Swapping side chains in a minibinder for a DUF4158 protein

Our target is a DUF4158 domain-containing protein from the Bacillus cereus group.

Here is its sequence: MKKNWTEDELLENFILVDIERKLIGNKTGASRLGFTVLLKYFQYEARFPVEKNDIPKTVVEYIAKQLNLSSDLFDQYRWGSEERNYTYHRKQIRDFFSLKSLLIQKESAWNNG

And here is the starting minibinder: NLMARLAKLFRIALDNISKMKNPKIPSKMSSKLMDMAQKVAKSGGKNDEQLIKEMHKLIKEFIKDVEEEKAAQ

Backbone model:
């Protein structure tokens, strides 16, 4: 992911909308911030980040502000395939975008039909 | 792709309209968004960069409106 973001780029790519806030649900603390950073990264890159440093601090800060959280909580988010929450969060995100992609395909078929 | 970006910006604007609790305030926001939709339709794919800039400005106005309503409660 690129390192420099303007305010307009942050708004366009990382603002949270209602369906995303519903997916985040009642997660708290580091899990809330970590999940949301993974979600918006995957939305932008169509892949998960390899490591935390793949996400610029300005992006983490922009997301944290919308959640009323400290961006420092991202440092506490436990990362890696051994972490049950991390693995579960990636599955939730993949399932969310798989469903979204399927619904878009059905809408296009109806409009063309 | 500039058209895909415009569509995303319209969804963001609609999401902010839906956050307003006072039913009379969303009609003003909806009117401004409809004016933008007419500009996009009439442009025929021209001036897309300028329309994206106008959409960013409009969304910032909507975010401010939502925040001001929230602070007033």
């Amino acid at each position: 992911m690129k390192k420099n973001w303007t305010e307009d780029e942050l708004l366009e790519n990382f603002i949270l909308v209602d369906i995303e806030r519903k997916l985040i649900g009642n997660k708290t603390g580091a899990s809330r911030l970590g999940f949301t950073v993974l979600l918006k990264y995957f939305q932008y890159e169509a892949r998960f980040p390899v490591e935390k440093n793949d996400i610029p601090k300005t992006v983490v800060e922009y997301i944290a502000k919308q959640l009323n959280l400290s961006s420092d909580l991202f440092d506490q988010y436990r990362w890696g395939s051994e972490e049950r929450n991390y693995t579960y969060h990636r599955k939730q995100i993949r399932d969310f975008f798989s469903l979204k992609s399927l619904l878009i395909q059905k809408e296009s078929a109806w409009n063309n039909g | 792709n500039l058209m895909a970006r415009l569509a995303k910006l319209f969804r963001i604007a609609l999401d902010n309209i839906s956050k307003m609790k006072n039913p009379k305030i969303p009609s003003k926001m909806s009117s401004k968004l409809m004016d933008m939709a007419q500009k996009v339709a009439k442009s025929g794919g021209k001036n897309d960069e300028q329309l994206i800039k106008e959409m960013h400005k409009l969304i910032k106005e909507f975010i401010k409106d939502v925040e001001e309503e929230k602070a007033a409660q």

Every structure and binding outcome we discuss is computed, not measured.

We begin with two swaps in the binder's first helix, isoleucine in place of Arg5 and arginine in place of Leu9. This variant comes out far behind in the prediction. Both original residues meet the target's Glu12, Arg5 through a salt bridge and Leu9 by resting against it. The variant cannot be placed reliably on the target, so an arginine one turn along apparently does not make up for losing that pair.

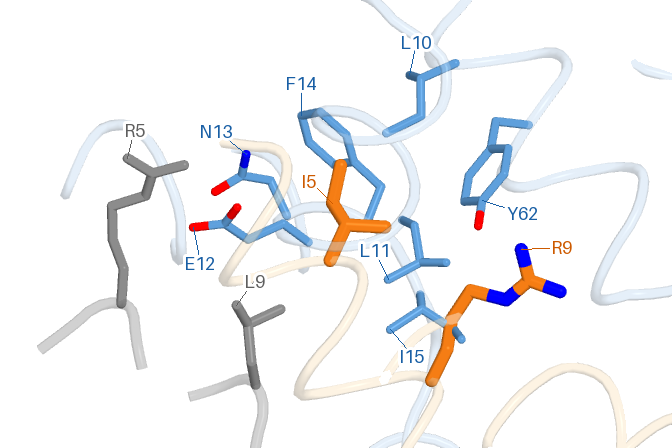
Binder swaps Arg5 to isoleucine and Leu9 to arginine are overlaid on the earlier pose near target Glu12, with old side chains gray, new ones orange and target residues blue. These views use one predicted model apiece and draw its polar contacts as dashes; the discussion ignores those that don't recur across predictions.

Back on the starting design, we put asparagine in place of Leu2 and leucine in place of His56. The result is predicted to bind better and becomes the current lead. His56, in the third helix, lies against the target's Asp8 and Glu12 and hydrogen-bonds to the latter. Leucine gives up that bond but keeps both neighbors and also reaches target Leu11. Position 2 makes no lasting contact either way, so the added hydrophobic packing is a plausible explanation, though the swaps are not tested separately.

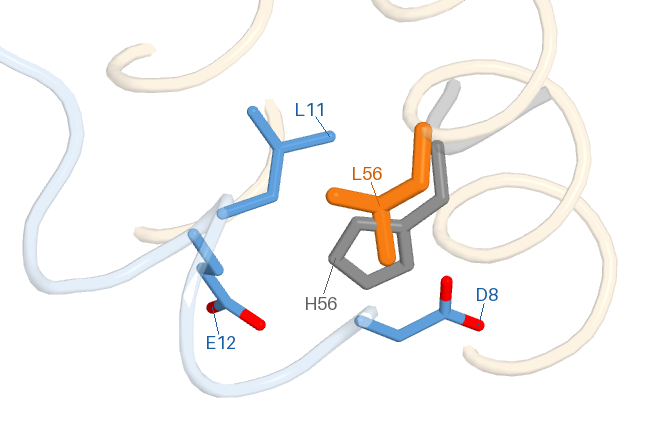
Leucine replaces binder His56 beside target Asp8, Leu11 and Glu12.

Next come isoleucine in place of Leu56, serine in place of Ile59 and aspartate in place of Lys60. This is a far poorer predicted binder, with no dependable arrangement on the target. All three original side chains touch target Leu11, and Lys60 forms a salt bridge with target Asp8. Serine probably covers the leucine poorly, while aspartate would face a charge of its own sign.

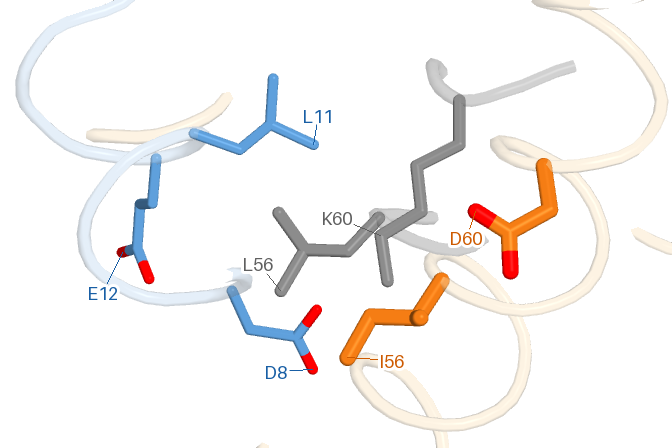
Binder swaps Leu56 to isoleucine and Lys60 to aspartate are overlaid near target Asp8, Leu11 and Glu12.

Now we try glycine in place of Ala7, lysine in place of Asn16 and asparagine in place of Lys19. The trio comes out ahead in the prediction, and all three swaps join the current lead. Where Asn16 only grazes target Ile15, the longer lysine lies against it and hydrogen-bonds to the backbone of target Leu16. Replacing Lys19 removes a positive charge near target Arg21, leaving an asparagine that brushes target Asp18. Both changes could help, while position 7 has no regular partner.

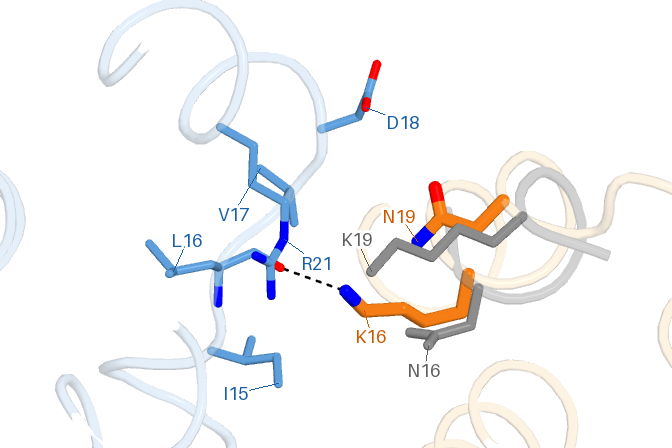
Lysine replaces binder Asn16 and asparagine replaces Lys19, near target Ile15, Leu16, Asp18 and Arg21.

The next trial puts tyrosine in place of both Lys8 and Asp15, asparagine in place of Leu56 and glutamate in place of Ile59. It is predicted to bind much worse, and its placement is uncertain. In the current lead, Lys8 hydrogen-bonds to the target's Asn13 and Glu12 backbone, while Asp15 touches target Val17 and bonds to the Asp18 backbone. Disturbing these while surrounding target Leu11 with polar groups may undermine both contacting helices.

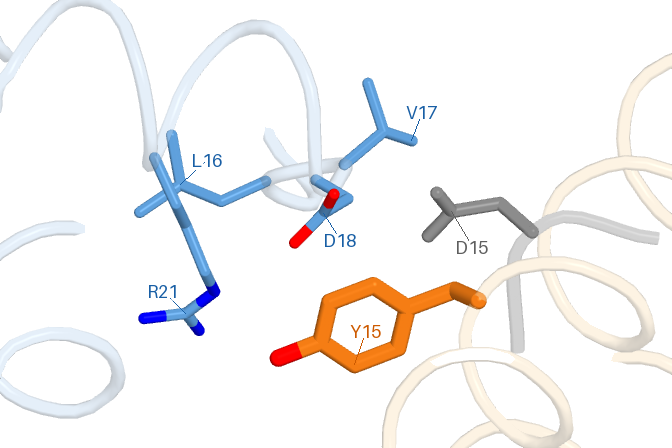
Tyrosine in place of binder Asp15 is overlaid near target Val17, Asp18 and Arg21.

Take tyrosine in place of Lys8 again, now with glutamate in place of Asp15, isoleucine in place of Lys16 and phenylalanine in place of Leu56. This set falls far behind in the prediction. The first three swaps alter side chains that hydrogen-bond to the target's backbone, and phenylalanine may crowd target Leu11. Without a trustworthy complex, we cannot tell which matters.

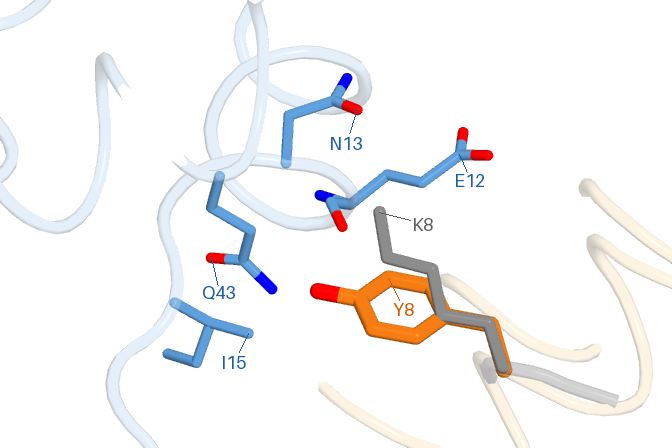
Tyrosine in place of binder Lys8 is drawn on the earlier pose by target Glu12, Asn13 and Ile15.

Here is a single swap, glutamate in place of Leu56. It makes a much poorer predicted binder, with no clear binding mode. Leucine sits among the target's Asp8, Leu11 and Glu12. Glutamate would bring a negative charge between two acids and offer less to the nonpolar Leu11, so repulsion and lost packing are both likely.

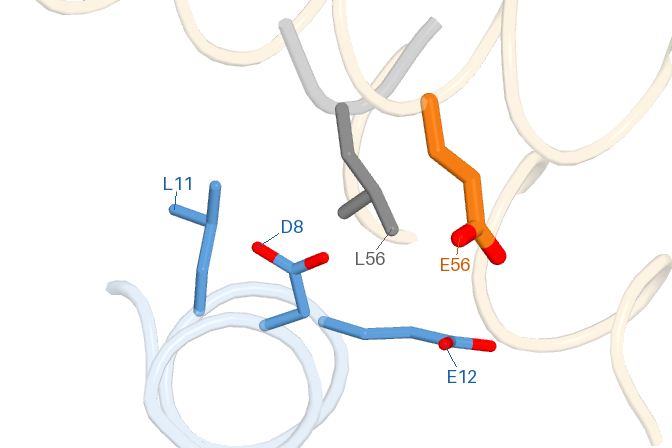
Glutamate in place of binder Leu56 is overlaid among target Asp8, Leu11 and Glu12.

We move to tyrosine in place of both Arg5 and Lys60, valine in place of Lys16 and arginine in place of Asn19. Predicted binding is far worse, and no reliable complex emerges. The swaps remove the salt-bridge partners of target Glu12 and Asp8, along with the side chain that bonds to target Leu16. Arginine may also restore the repulsion near target Arg21.

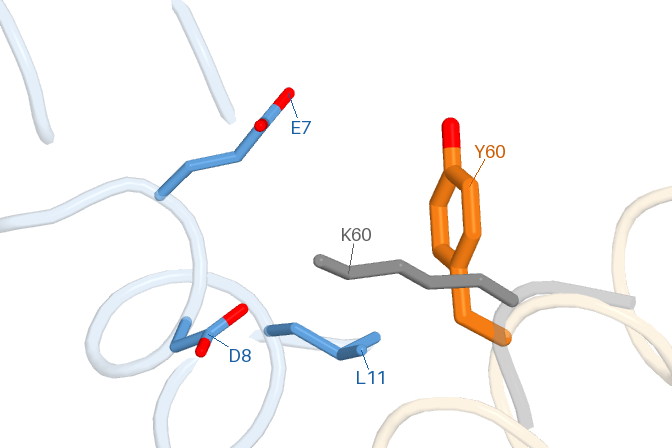
Tyrosine in place of binder Lys60 is superimposed beside target Glu7, Asp8 and Leu11.

Another trial puts isoleucine in place of Met20, alanine in place of both Ser27 and Glu68, and glutamate in place of Leu33. It comes out far behind in the prediction, with no settled position on the target. These residues lie in a binder loop and the second and third helices, and none consistently touches the target. The contacts do not explain this result, although an effect on the binder's own fold is possible.

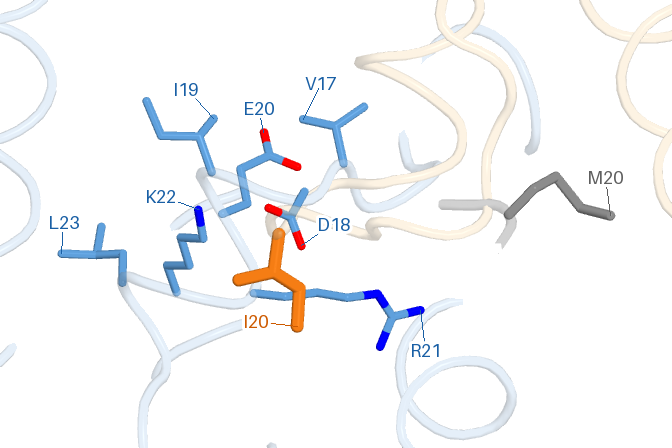
Isoleucine in place of binder Met20 is overlaid with target Val17 through Leu23 in view.

Now consider leucine in place of Lys8, valine in place of Lys16, histidine in place of Asn19 and tyrosine in place of Leu56. This variant is predicted to bind much worse. Its geometry is unresolved, but neither leucine nor valine can supply the lysines' side-chain hydrogen bonds, and tyrosine may be too bulky beside target Leu11.

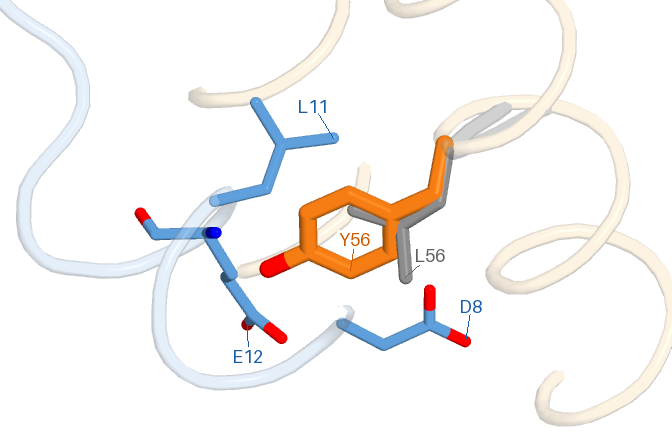
Tyrosine in place of binder Leu56 is set on the earlier pose with target Asp8, Leu11 and Glu12.

With valine in place of Arg5, aspartate in place of Asn19 and methionine in place of Leu56, we get a far poorer predicted binder that cannot be positioned with any certainty. Valine cannot form the salt bridge to target Glu12, and aspartate would put an acid near target Asp18. Methionine keeps position 56 nonpolar, but we cannot judge it in this company.

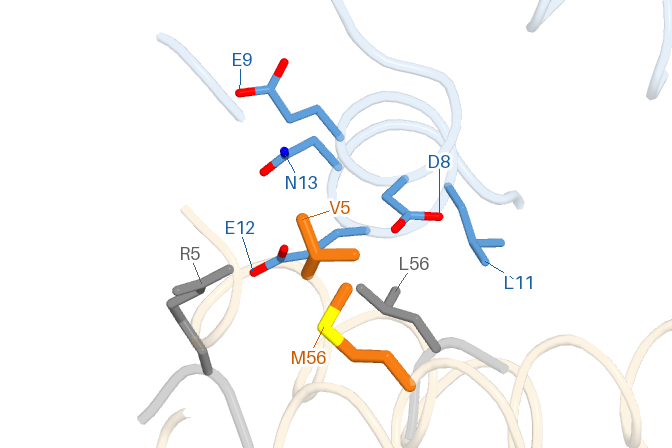
Binder swaps Leu56 to methionine and Arg5 to valine are overlaid near target Asp8, Leu11 and Glu12.

Next we have histidine in place of Asp15, tyrosine in place of Asn19 and lysine in place of Leu56. The prediction puts this far behind and offers no convincing complex. Lysine might seem suited to the target's Asp8 and Glu12, but it would also bring a charge up to Leu11. The other swaps may disrupt the contacts at target Asp18, so the blame remains open.

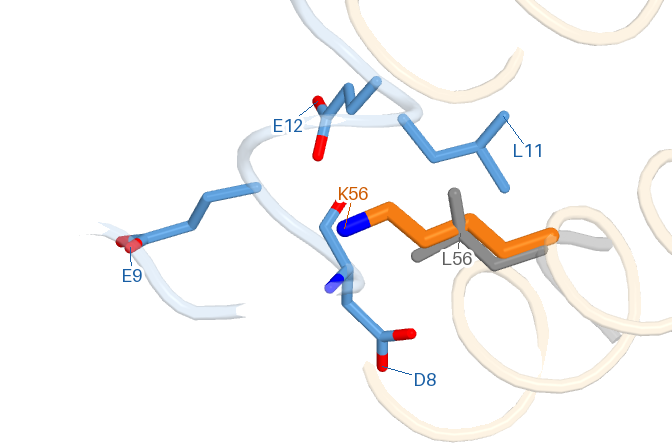
Lysine in place of binder Leu56 is superimposed near target Asp8, Glu9, Leu11 and Glu12.

We then put glutamine in place of Lys16 and histidine back in place of Leu56. The pair is predicted to bind worse. Glutamine only skims target Ile15 and loses the bond to the Leu16 backbone. Histidine hydrogen-bonds to the target's Glu12 and Asp8 backbone but no longer reaches Leu11. Those new bonds, even with binder Arg5 now leaning on target Glu12, apparently do not repay the losses.

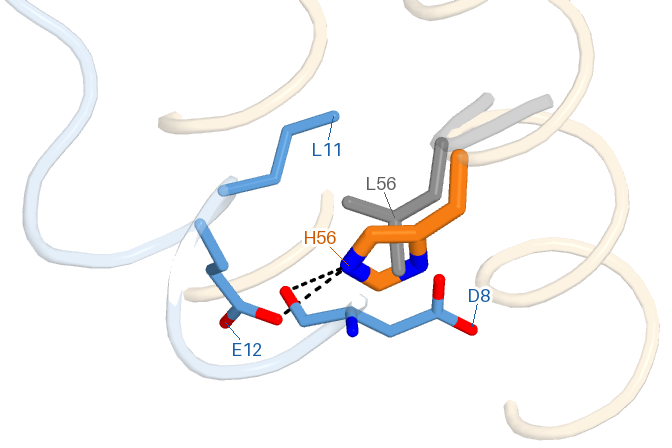
Histidine replaces binder Leu56 beside target Asp8, Leu11 and Glu12.

Methionine in place of Lys8, on its own, comes out far behind in the prediction and leaves the binding mode in doubt. Methionine is similarly long and flexible, but it lacks the charged amino group that bonds to the target's Asn13 and Glu12 backbone. That suggests the tip of the lysine matters in this lead.

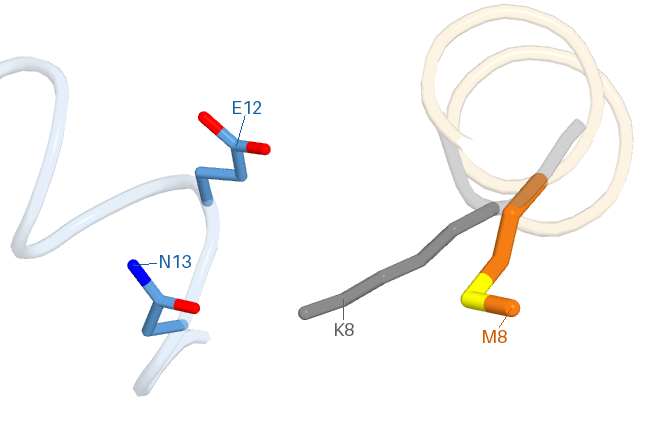
Methionine in place of binder Lys8 is overlaid next to target Glu12 and Asn13.

In the binder's second helix, we try lysine in place of Pro26. This is a better predicted binder and becomes the current lead. Neither residue keeps up a contact with the target, so the interface gives us no explanation. Removing a proline might favor the helix, but that is conjecture.

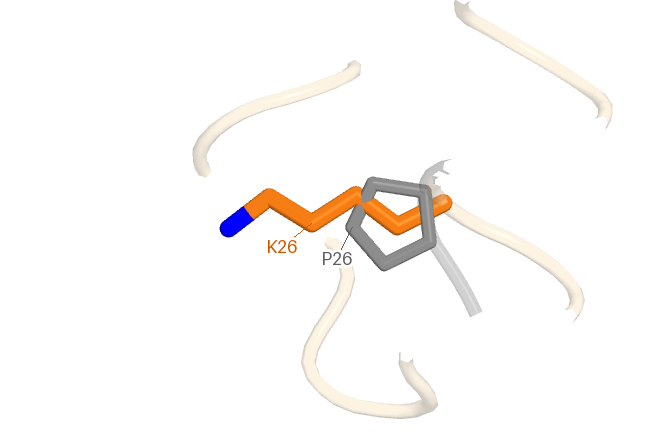
Lysine replaces binder Pro26, with no target residue near enough to draw.

To that design we add tyrosine in place of Arg11, alanine in place of both Leu14 and Lys57, and leucine in place of Asp65. The combination comes out ahead in the prediction, and we carry all four forward. Arg11 has no steady partner, whereas tyrosine rests on target Val17, a reasonable match of aromatic ring and nonpolar side chain. Binder Asp15 also gains packing against target Asp18. The other three positions make no lasting target contact, though they may contribute indirectly.

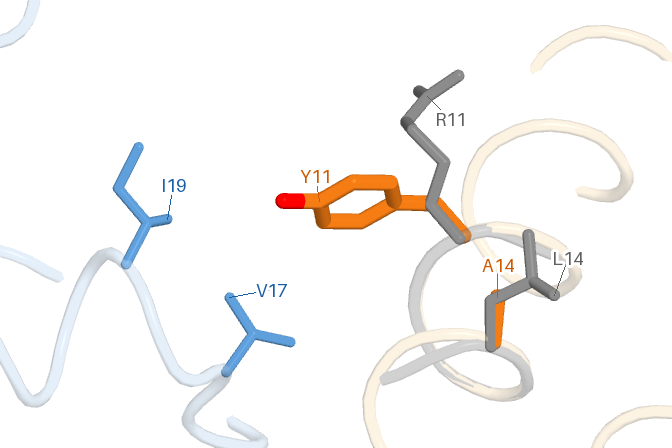
Tyrosine replaces binder Arg11 and alanine replaces Leu14, shown with target Val17 and Ile19.

Returning to the third helix, we put isoleucine in place of Leu56, asparagine in place of Lys60 and arginine in place of Ile63. This design is predicted to bind worse. Isoleucine holds the target's Asp8 and Leu11 but loses Glu12, and asparagine gives up the Asp8 salt bridge and hardly reaches Leu11. Arginine still lies against target Ile15, while binder Asp15 loses its packing on target Asp18. Together, these losses probably loosen the interface.

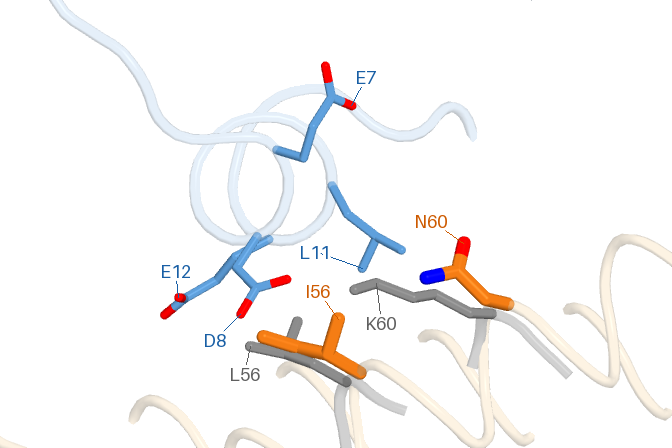
Isoleucine replaces binder Leu56 and asparagine replaces Lys60, near target Asp8, Leu11 and Glu12.

Alanine in place of Ser43 comes out about level in the prediction, so the current lead keeps its serine. That fits a position in the second helix where neither side chain steadily engages the target.

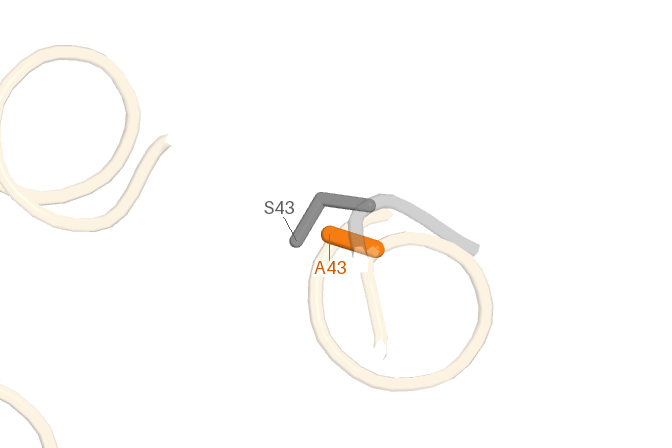
Alanine replaces binder Ser43, with no target residue close enough to show.

Now take valine in place of Asp15, leucine in place of Lys16 and arginine in place of Lys60. This is a much poorer predicted binder. Arginine keeps the contacts with target Asp8 and Leu11, and even adds packing and a backbone hydrogen bond at target Glu7. But valine merely brushes target Asp18, losing the backbone bond there and the contact with Val17, while leucine finds no steady partner. The losses on the first helix seem to outweigh anything gained on the third.

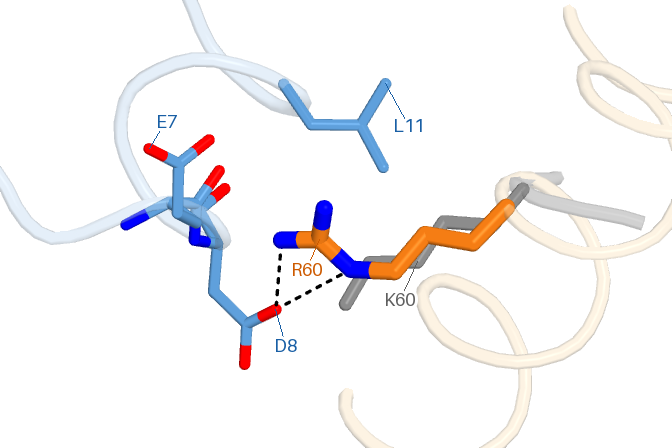
Arginine replaces binder Lys60 beside target Glu7, Asp8 and Leu11.

The best design overall therefore carries Asn2, Gly7, Tyr11, Ala14, Lys16, Asn19, Lys26, Leu56, Ala57 and Leu65. It is predicted to bind far better than the start, with a confidently modelled interface.

Here is its sequence: NNMARLGKLFYIAADKISNMKNPKIKSKMSSKLMDMAQKVAKSGGKNDEQLIKEMLALIKEFIKLVEEEKAAQ

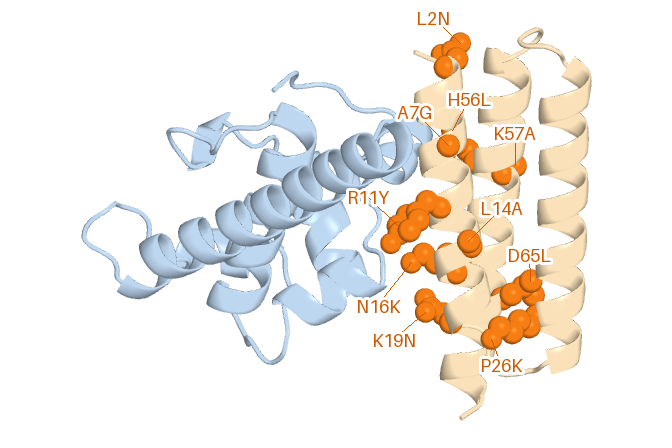
The whole final complex shows the target in pale blue and the binder in pale orange, with side chains changed from the start as orange spheres.

So what does this target want? The predictions favor nonpolar cover for its Leu11, Ile15 and Val17. Binder Leu56 and Ile59 serve the first, Ile12 and Ile63 the second, and the ring of Tyr11 the third. Beside that packing, they favor positive partners for the target's acids, with binder Lys60 at Asp8 and binder Arg5, flanked by Leu9, at Glu12.

They also favor polar side chains that reach the target's backbone, binder Asp15 to Asp18 and binder Lys16 to Leu16. Binder Lys8 looks worth keeping too: methionine there is predicted to be very costly in an earlier lead, although the lysine's bonds are not among the final design's steady contacts.

The clearest thing to avoid, by these predictions, is an acid at binder position 56. More tentatively, since those swaps come in groups, they disfavor nonpolar residues at binder positions 15 and 16, polar ones at 59, a positive charge at 19 and the loss of either salt bridge. And because swaps away from the interface move predicted binding in both directions, the rest of the binder needs care as well.